# Editing a nanobody against a grass gamma-SNAP

The starting design is a nanobody set against a largely helical patch of gamma-soluble NSF attachment protein from the grass family, Poaceae. The target sequence may cover only one domain.

Target: VPCVQAYLSAIIIYLYAHDFQQAQKCYNDCSEVQGFLSSDQNRCAMKLLSAYEEGDAEEIKRAAQSSAINHLDHVVIRLARKLPTGDLQAIKKDVGGDDGDSLDEDDLT

Starting nanobody: DVQLVESGGGLVQAGGSLRVSCAASGRTSGILLMGWFRQAPGKEREFVAAIGMLLGKTYYADSVKGRFTISRDSAKNTVYLQMNSLKPEDTAVYYCAAVEGPKKLPPSSEEIYDYWGQGTQVTVSS

The two are predicted to dock like this:
């Protein structure tokens, strides 16, 4: 459903930007949308938010590989692959085989 | 950056109740956890309670479980600690603290907290 996919996309973008207040607000707003509470997109968003709150970098990475994300715009998919970027101290040297997939300006078009 | 301001401390008799609050201001969008620590005279600072800012999960020290309740008002970036059944042993300066970004260590670990308030005094008379 396009509406719930848009909410998941927004949450991923806010998480990437480390704007957790907006991510939480966005999640609360979409809980009022018909069909979101039973959706795979809600399940994915819940796992991501929970993993962030607990600082579980491996669960963040795992939740970001959910099939619900594969239906989003490819730019958002690439952002999800970068989670948890930024100030995270839990990122380990054994982060999966996606190390060769970089986001540069040519890849974003 | 982030500023934390505590309020609501005071003097109360044993068995009484008191509510302290902590208002966060500044660049608060990155805060994922807020909590309370306390320090009694001559003792090390100890963890009291914490609450997650995304989903609202709560954490409590064993010494306060069942007596203290942490809550939040995310619209106002404010966290509250309701303290019931107070004992003289609860007398301390209560400090608000906040965590920026996800941190792996448990909420009881002081080292994960990036920002600290100046504290508010709570005194419980016998």
């Amino acid at each position: 459903v396009p509406c719930v996919q848009a909410y998941l996309s927004a949450i991923i973008i806010y998480l990437y930007a480390h704007d957790f207040q907006q991510a939480q607000k966005c999640y609360n707003d979409c809980s009022e949308v018909q069909g979101f509470l039973s959706s795979d997109q809600n399940r994915c968003a819940m796992k991501l938010l929970s993993a962030y709150e607990e600082g579980d970098a491996e669960e963040i990475k795992r939740a970001a590989q959910s099939s619900a994300i594969n239906h989003l715009d490819h730019v958002v998919i690439r952002l999800a692959r970068k989670l948890p970027t930024g100030d995270l101290q839990a990122i380990k040297k054994d982060v999966g085989g996606d190390d060769g997939d970089s986001l540069d300006e040519d890849d974003l078009t | 950056d982030v500023q934390l301001v505590e309020s609501g401390g005071g003097l109360v008799q044993a068995g009484g109740s008191l509510r302290v609050s902590c208002a966060a201001s500044g660049r608060t969008s990155g805060i994922l956890l807020m909590g309370w620590f306390r320090q009694a005279p001559g003792k090390e600072r100890e963890f009291v309670a914490a609450i997650g800012m995304l989903l609202g999960k709560t954490y409590y020290a064993d010494s306060v479980k069942g007596r203290f309740t942490i809550s939040r008002d995310s619209a106002k970036n404010t966290v509250y600690l309701q303290m019931n059944s107070l004992k003289p042993e609860d007398t301390a300066v209560y400090y608000c603290a906040a965590v920026e970004g996800p941190k792996k260590l448990p909420p009881s670990s002081e080292e994960i907290y990036d920002y600290w308030g100046q504290g508010t005094q709570v005194t419980v008379s016998s």

Every structure and binding change here is a computational prediction, not a measurement. Numbering runs sequentially along each chain, without an antibody scheme.

In the binder's CDR1 loop, Ser29 makes backbone hydrogen bonds with target Phe20 and Gln21, while Leu32 rests on Phe20. In CDR2, Leu54 and Leu55 lie against target Leu49 and its neighbors, and the backbone hydrogen-bonds to target Glu53. In CDR3, Pro102 meets target Tyr52.

Each design edits the incumbent, the best design so far, and is compared with it. Edits always refer to the binder.

## G30F + L32S

Gly30 only grazes target His18 and Phe20, while Leu32 rests on Phe20. If we make these edits, do we lose predicted affinity?

Yes, it falls. Phe30 settles against both target residues and Ser32 still reaches Phe20, but binder Met53 loses its backbone bond to target Glu53. Serine may cover the aromatic ring less well than leucine, though either edit could be responsible.

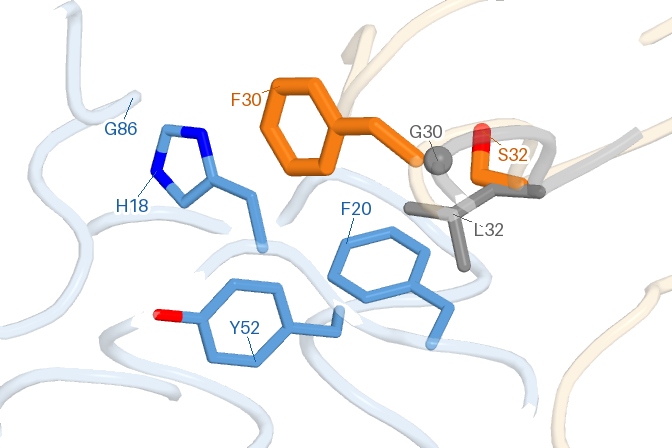
G30F + L32S near target His18, Phe20 and Tyr52, with old side chains gray, new ones orange and target residues blue. The close-ups each come from a single predicted structure, whose polar contacts are dashed; a bond that most other predictions lack is treated as absent in the text.

## L32T + G52S + G56E

Leu32 contacts target Phe20, and both CDR2 glycines brush target Glu53. If we swap in this variant, does the modelled binder hold on any differently?

Yes, it loses hold badly, and no reliable pose emerges. Replacing glycines could strain the loop, and Glu56 might repel the target's glutamate.

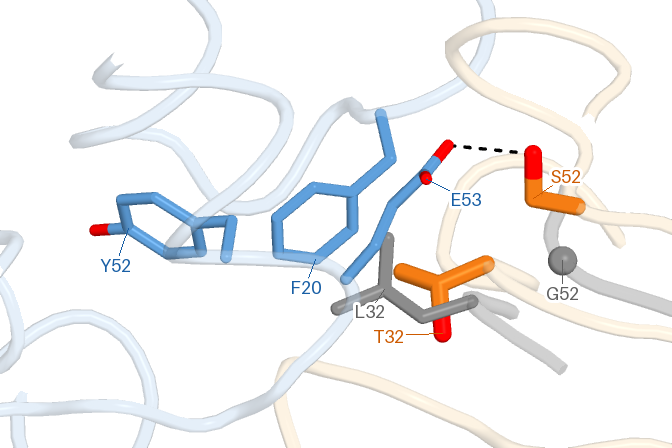
L32T and G52S near target Phe20, Tyr52 and Glu53.

## G30L + G52S + L55N

The two glycines touch the target lightly. Leu55 lies against target Leu49 and Ser50, its backbone bonded to Glu53. Any predicted binding penalty from these edits?

Yes, a large one, with no dependable placement. G52S again comes under suspicion, but polar asparagine may also be a poor partner for target Leu49.

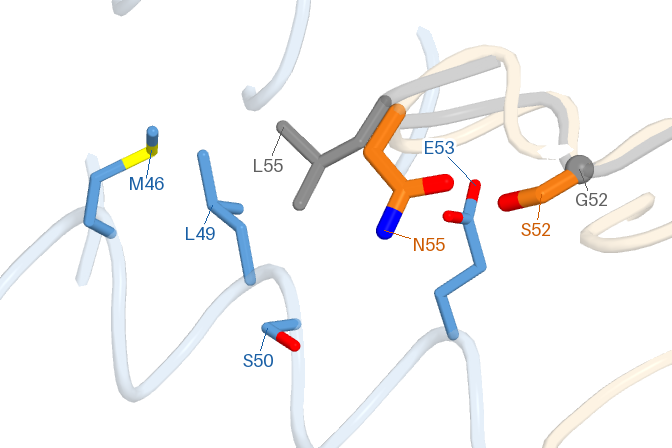
L55N and G52S, overlaid on the incumbent's pose, near target Met46, Leu49, Ser50 and Glu53.

## G30K + P102L

Gly30 skims target His18 and Phe20, and Pro102 sits against target Tyr52. Do these edits cost us computed affinity?

No, we gain it, and this design becomes the incumbent. Lys30 lies along His18 and Phe20, while Leu102 keeps Tyr52 and reaches target Ile60 and Pro84. Wider nonpolar contact plausibly helps, though the credit cannot be divided between the edits.

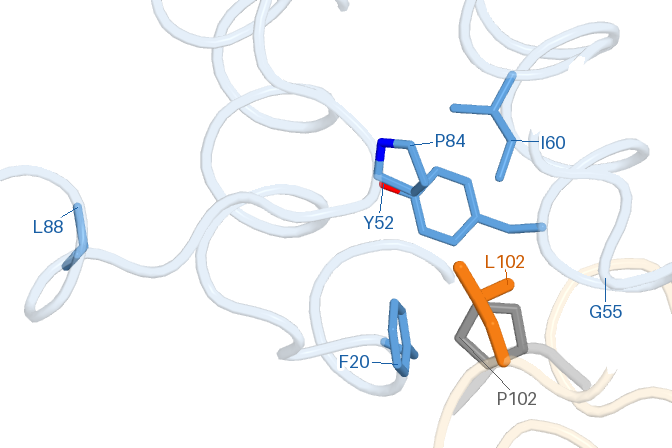
P102L near target Tyr52, Gly55, Ile60 and Pro84.

## S29P + L55T

Ser29 touches target Asp19 besides making its backbone bonds. Leu55 now contacts target Tyr27, Leu49 and Ser50. Is this variant predicted to grip any differently?

Yes, it loses hold. Pro29 keeps the backbone bonds but leaves Asp19. Thr55 gives up Tyr27, meets target Met46 and adds a hydrogen bond to Glu53, yet binder Gly52, Gly56 and Lys57 lose their backbone bonds to that glutamate. The new bonding may not repay what the loop loses.

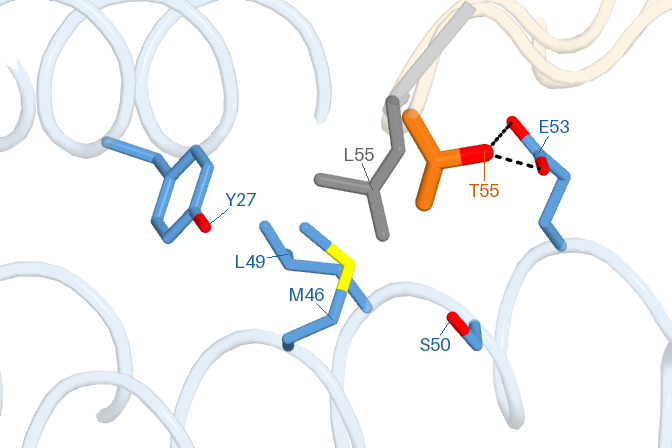
L55T near target Tyr27, Met46, Leu49, Ser50 and Glu53.

## I31L + L32Y + L54F

Ile31 grazes target Phe20 and Leu32 rests on it. Leu54 nestles among target Phe20, Gln24, Leu49, Tyr52 and Glu53. Does the model find any binding penalty?

Yes, a severe one, and the binder cannot be placed with confidence. Two new aromatic rings may crowd the space around target Phe20.

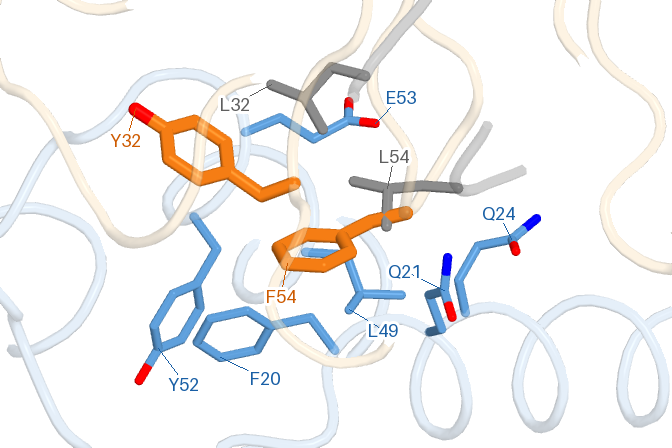
L54F and L32Y near target Phe20, Gln24, Leu49 and Tyr52.

## I31L + L32R + Y59V

Ile31 and Leu32 flank target Phe20 as before, and Tyr59 brushes target Glu54. If we make these edits, does predicted affinity drop?

No, it rises, giving a new incumbent that also retains Lys30 and Leu102. Arg32 contacts target Phe20 and Gly55 and hydrogen-bonds to the backbone of Glu53. Leu31 remains marginal, and Val59 has no lasting contact. Arginine is the likeliest contributor, since its long stem can cover a ring while its tip donates a hydrogen bond.

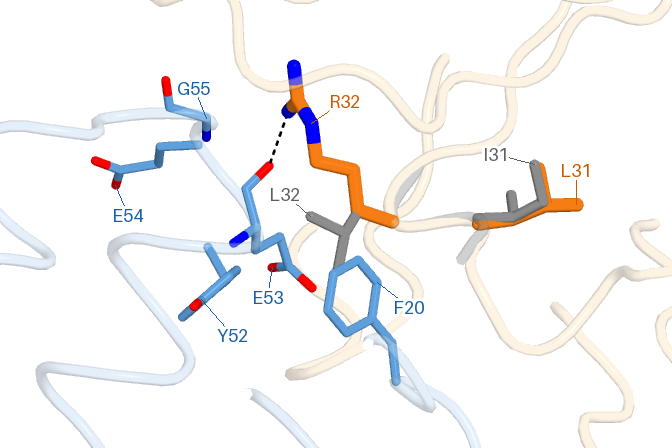
L32R and I31L, with the earlier binder overlaid on the new pose, near target Phe20, Glu53 and Gly55.

## R27F + S29Y + L31F

Arg27 has no consistent contact, Ser29 touches target Asp19, and Leu31 skims target Phe20. With these swapped in, does the modelled hold change?

Not really; it is about the same, so the incumbent stays. Tyr29 adds target His18 and preserves the backbone bonds, while Phe27 and Phe31 remain peripheral. This edge of CDR1 seems to have room for large side chains.

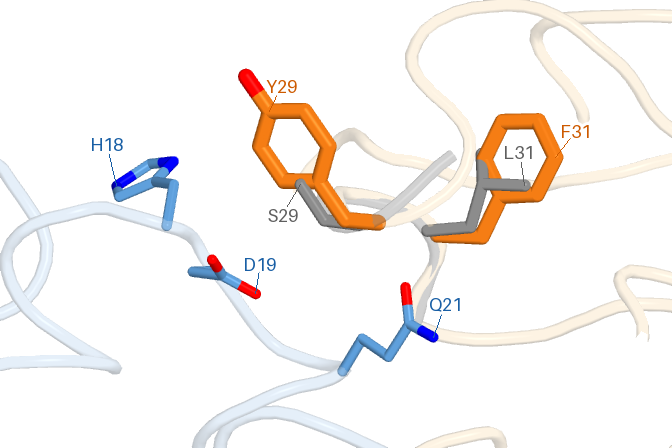
S29Y and L31F near target His18, Asp19 and Gln21.

## R32L + K57R

Arg32 spans target Phe20, Glu53 and Gly55. Lys57 forms a salt bridge with target Glu54 and a backbone bond to Glu53. Any computed penalty from this pair?

Yes, a penalty. Leu32 retains only Phe20. Arg57 keeps the salt bridge but trades the backbone bond for a hydrogen bond to target Ser50. The result supports a role for Arg32, although K57R may share the blame.

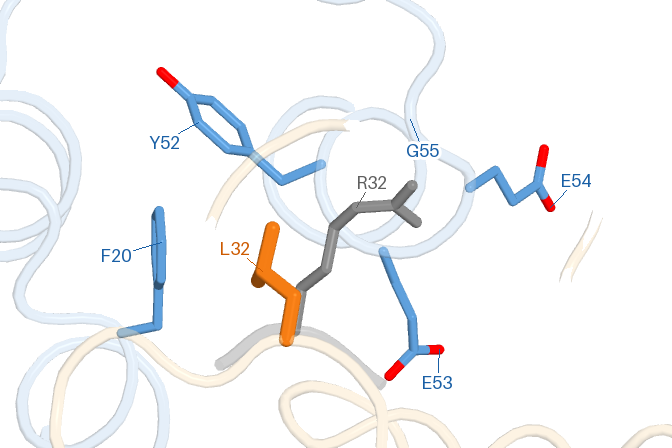
R32L near target Phe20, Glu53 and Gly55.

## R27F + G52L + L54F

Arg27 stays clear of the target, Gly52 grazes target Glu53, and Leu54 fits among target Phe20, Leu49, Tyr52 and Glu53. Do we lose predicted affinity here?

Yes, it falls steeply, leaving no credible pose. R27F was tolerated earlier, so added bulk in CDR2 is the more probable cause.

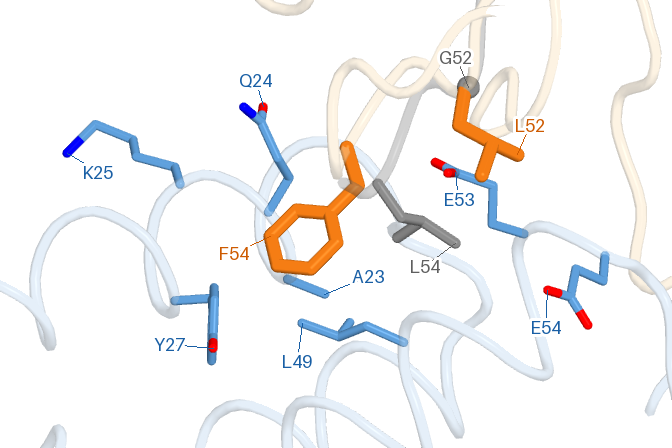
L54F and G52L, overlaid on the incumbent's pose, near target Gln24, Tyr27, Leu49 and Glu53.

## R32M + L54F + L102A

Arg32 and Leu54 share target Phe20, while Leu102 covers target Tyr52, Gly55 and Pro84. Is this variant expected to hold on any differently?

Yes, far more weakly, and its position is unresolved. Methionine lacks arginine's hydrogen-bond donors, phenylalanine adds bulk, and alanine offers little nonpolar surface. Any of these could matter.

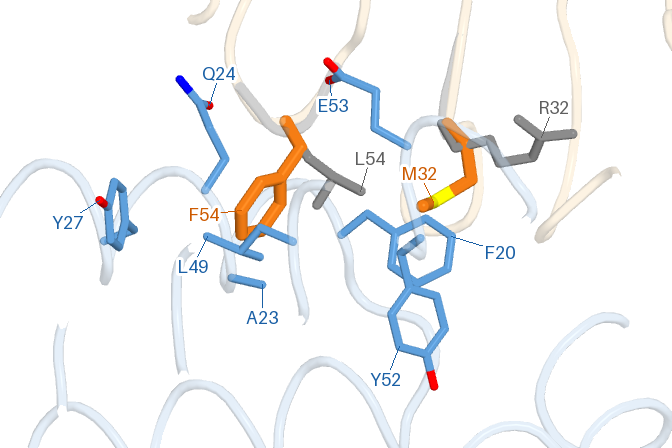
L54F and R32M, overlaid on the incumbent's pose, near target Phe20, Leu49, Tyr52 and Glu53.

## G52A + M53G

Gly52 lies just beside target Glu53, and the Met53 backbone bonds to it. Any predicted penalty from these edits?

Yes, a heavy one, with no trustworthy pose. Contacts alone do not explain it, since glycine could make the same backbone bond. Moving the glycine along by one position may reshape the loop.

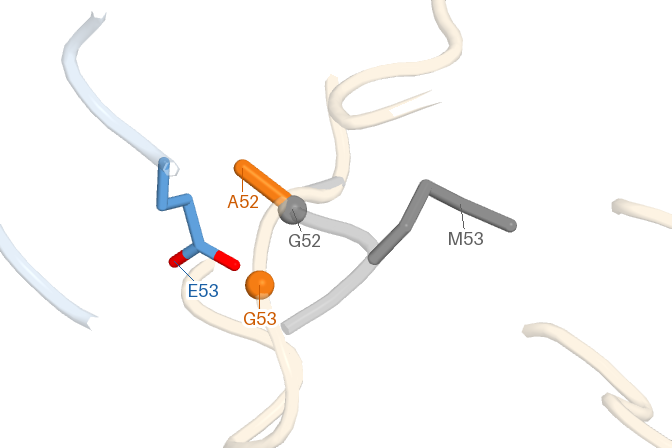
M53G and G52A, overlaid on the incumbent's pose, near target Glu53.

## L55F + K103N + K104M

Leu55 contacts target Tyr27, Met46, Leu49 and Ser50. Lys103 brushes target Glu54 and Gly55, while Lys104 makes a backbone bond with Gly55 and a salt bridge with target Asp56. If we replace all three, do we lose computed affinity?

Yes, a great deal, and no convincing complex forms. Removing positive charges beside an acidic stretch probably hurts, and Phe55 may fit poorly too.

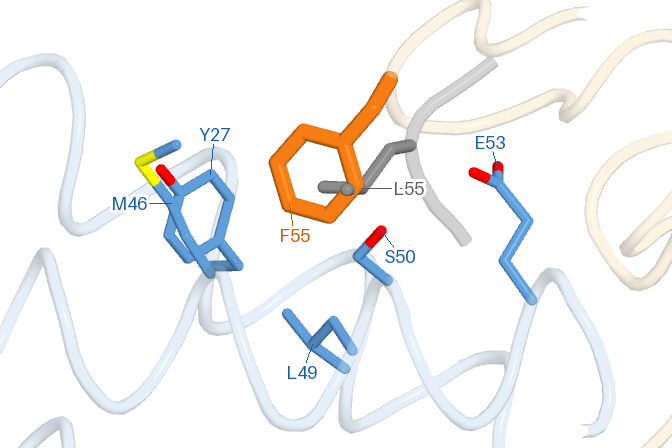
L55F near target Tyr27, Met46, Leu49 and Ser50.

## S29N + R32F + E100A

Ser29 adjoins target Asp19, Arg32 links target Phe20 to the Glu53 backbone, and Glu100 has no regular partner. Does this variant change the predicted hold?

Yes, it weakens sharply, with no secure pose. Phenylalanine cannot supply the Arg32 hydrogen bond, which makes R32F a reasonable suspect, though the other edits may contribute.

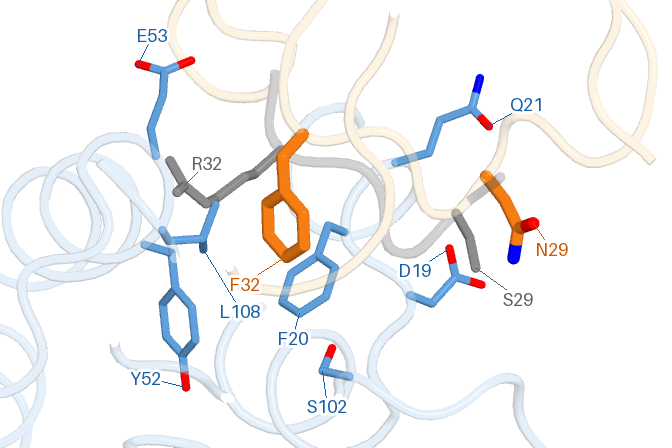
R32F and S29N near target Asp19, Phe20, Gln21 and Glu53.

## L31F + L54F

Leu31 is at the fringe of target Phe20, and Leu54 sits between that ring and target Leu49 and Tyr52. Any modelled binding penalty?

Yes, a large one. Phe54 keeps the leucine's partners and adds target Leu15 and Gln24, but binder Arg32 loses Phe20. Since L31F was tolerated earlier, L54F is the probable cause. Its ring may displace a useful neighbor despite touching more of the target.

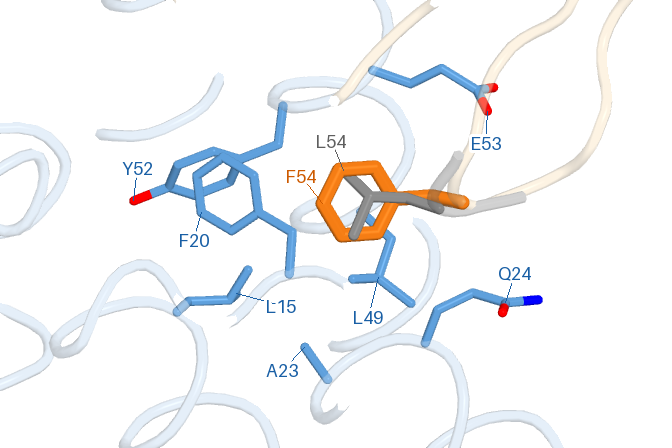
L54F near target Leu15, Phe20, Gln24, Leu49 and Tyr52.

## L102V + K104R

Leu102 covers target Tyr52, Gly55 and Pro84, and Lys104 engages target Gly55 and Asp56. If we make these conservative edits, do we lose predicted affinity?

Yes, it plunges. Val102 keeps the earlier contacts and adds target Ala57 and Ile60, but Arg104 loses both the salt bridge and the backbone bond. Those losses probably dominate, suggesting that positive charge needs the right geometry.

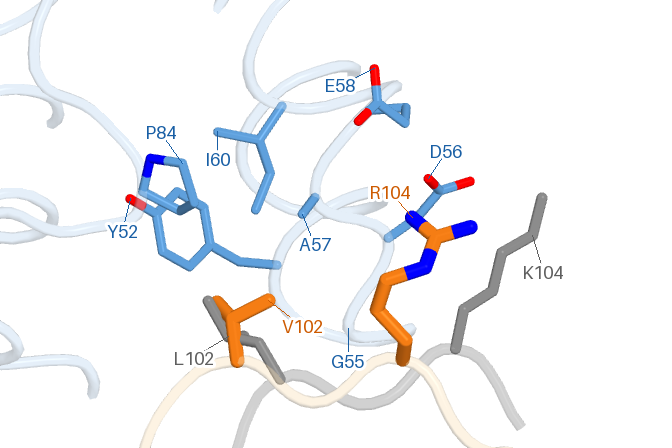
L102V and K104R near target Tyr52, Gly55, Asp56, Ile60 and Pro84.

## What this target wants

The best design overall carries G30K + I31L + L32R + Y59V + P102L. It has a confidently modelled interface and is predicted to bind better than the start.

Final nanobody: DVQLVESGGGLVQAGGSLRVSCAASGRTSKLRLMGWFRQAPGKEREFVAAIGMLLGKTVYADSVKGRFTISRDSAKNTVYLQMNSLKPEDTAVYYCAAVEGLKKLPPSSEEIYDYWGQGTQVTVSS

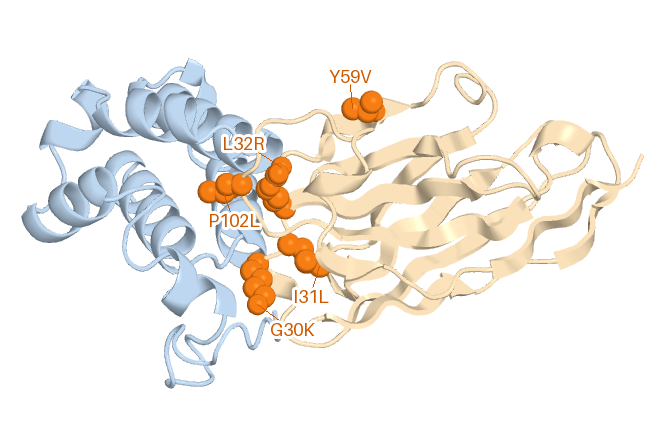
The whole final complex, with the target pale blue, the binder pale orange and side chains changed from the start as orange spheres.

The predictions favor leucines at binder positions 54, 55 and 102, covering the nonpolar surfaces of target Phe20, Leu49 and Tyr52. They favor a CDR2 backbone wrapped around target Glu53, with Arg32 reaching from Phe20 to that glutamate's backbone. Binder Lys57 and Lys104 suit the acidic target Glu54 and Asp56. Binder position 29 contributes mainly through its backbone and, like 27 and 31, appears to tolerate an aromatic side chain.

The predictions argue against phenylalanine at binder position 54, replacing Gly52 or Leu55, and giving up Arg32 or Lys104. Because every design combines edits, these preferences remain inferences.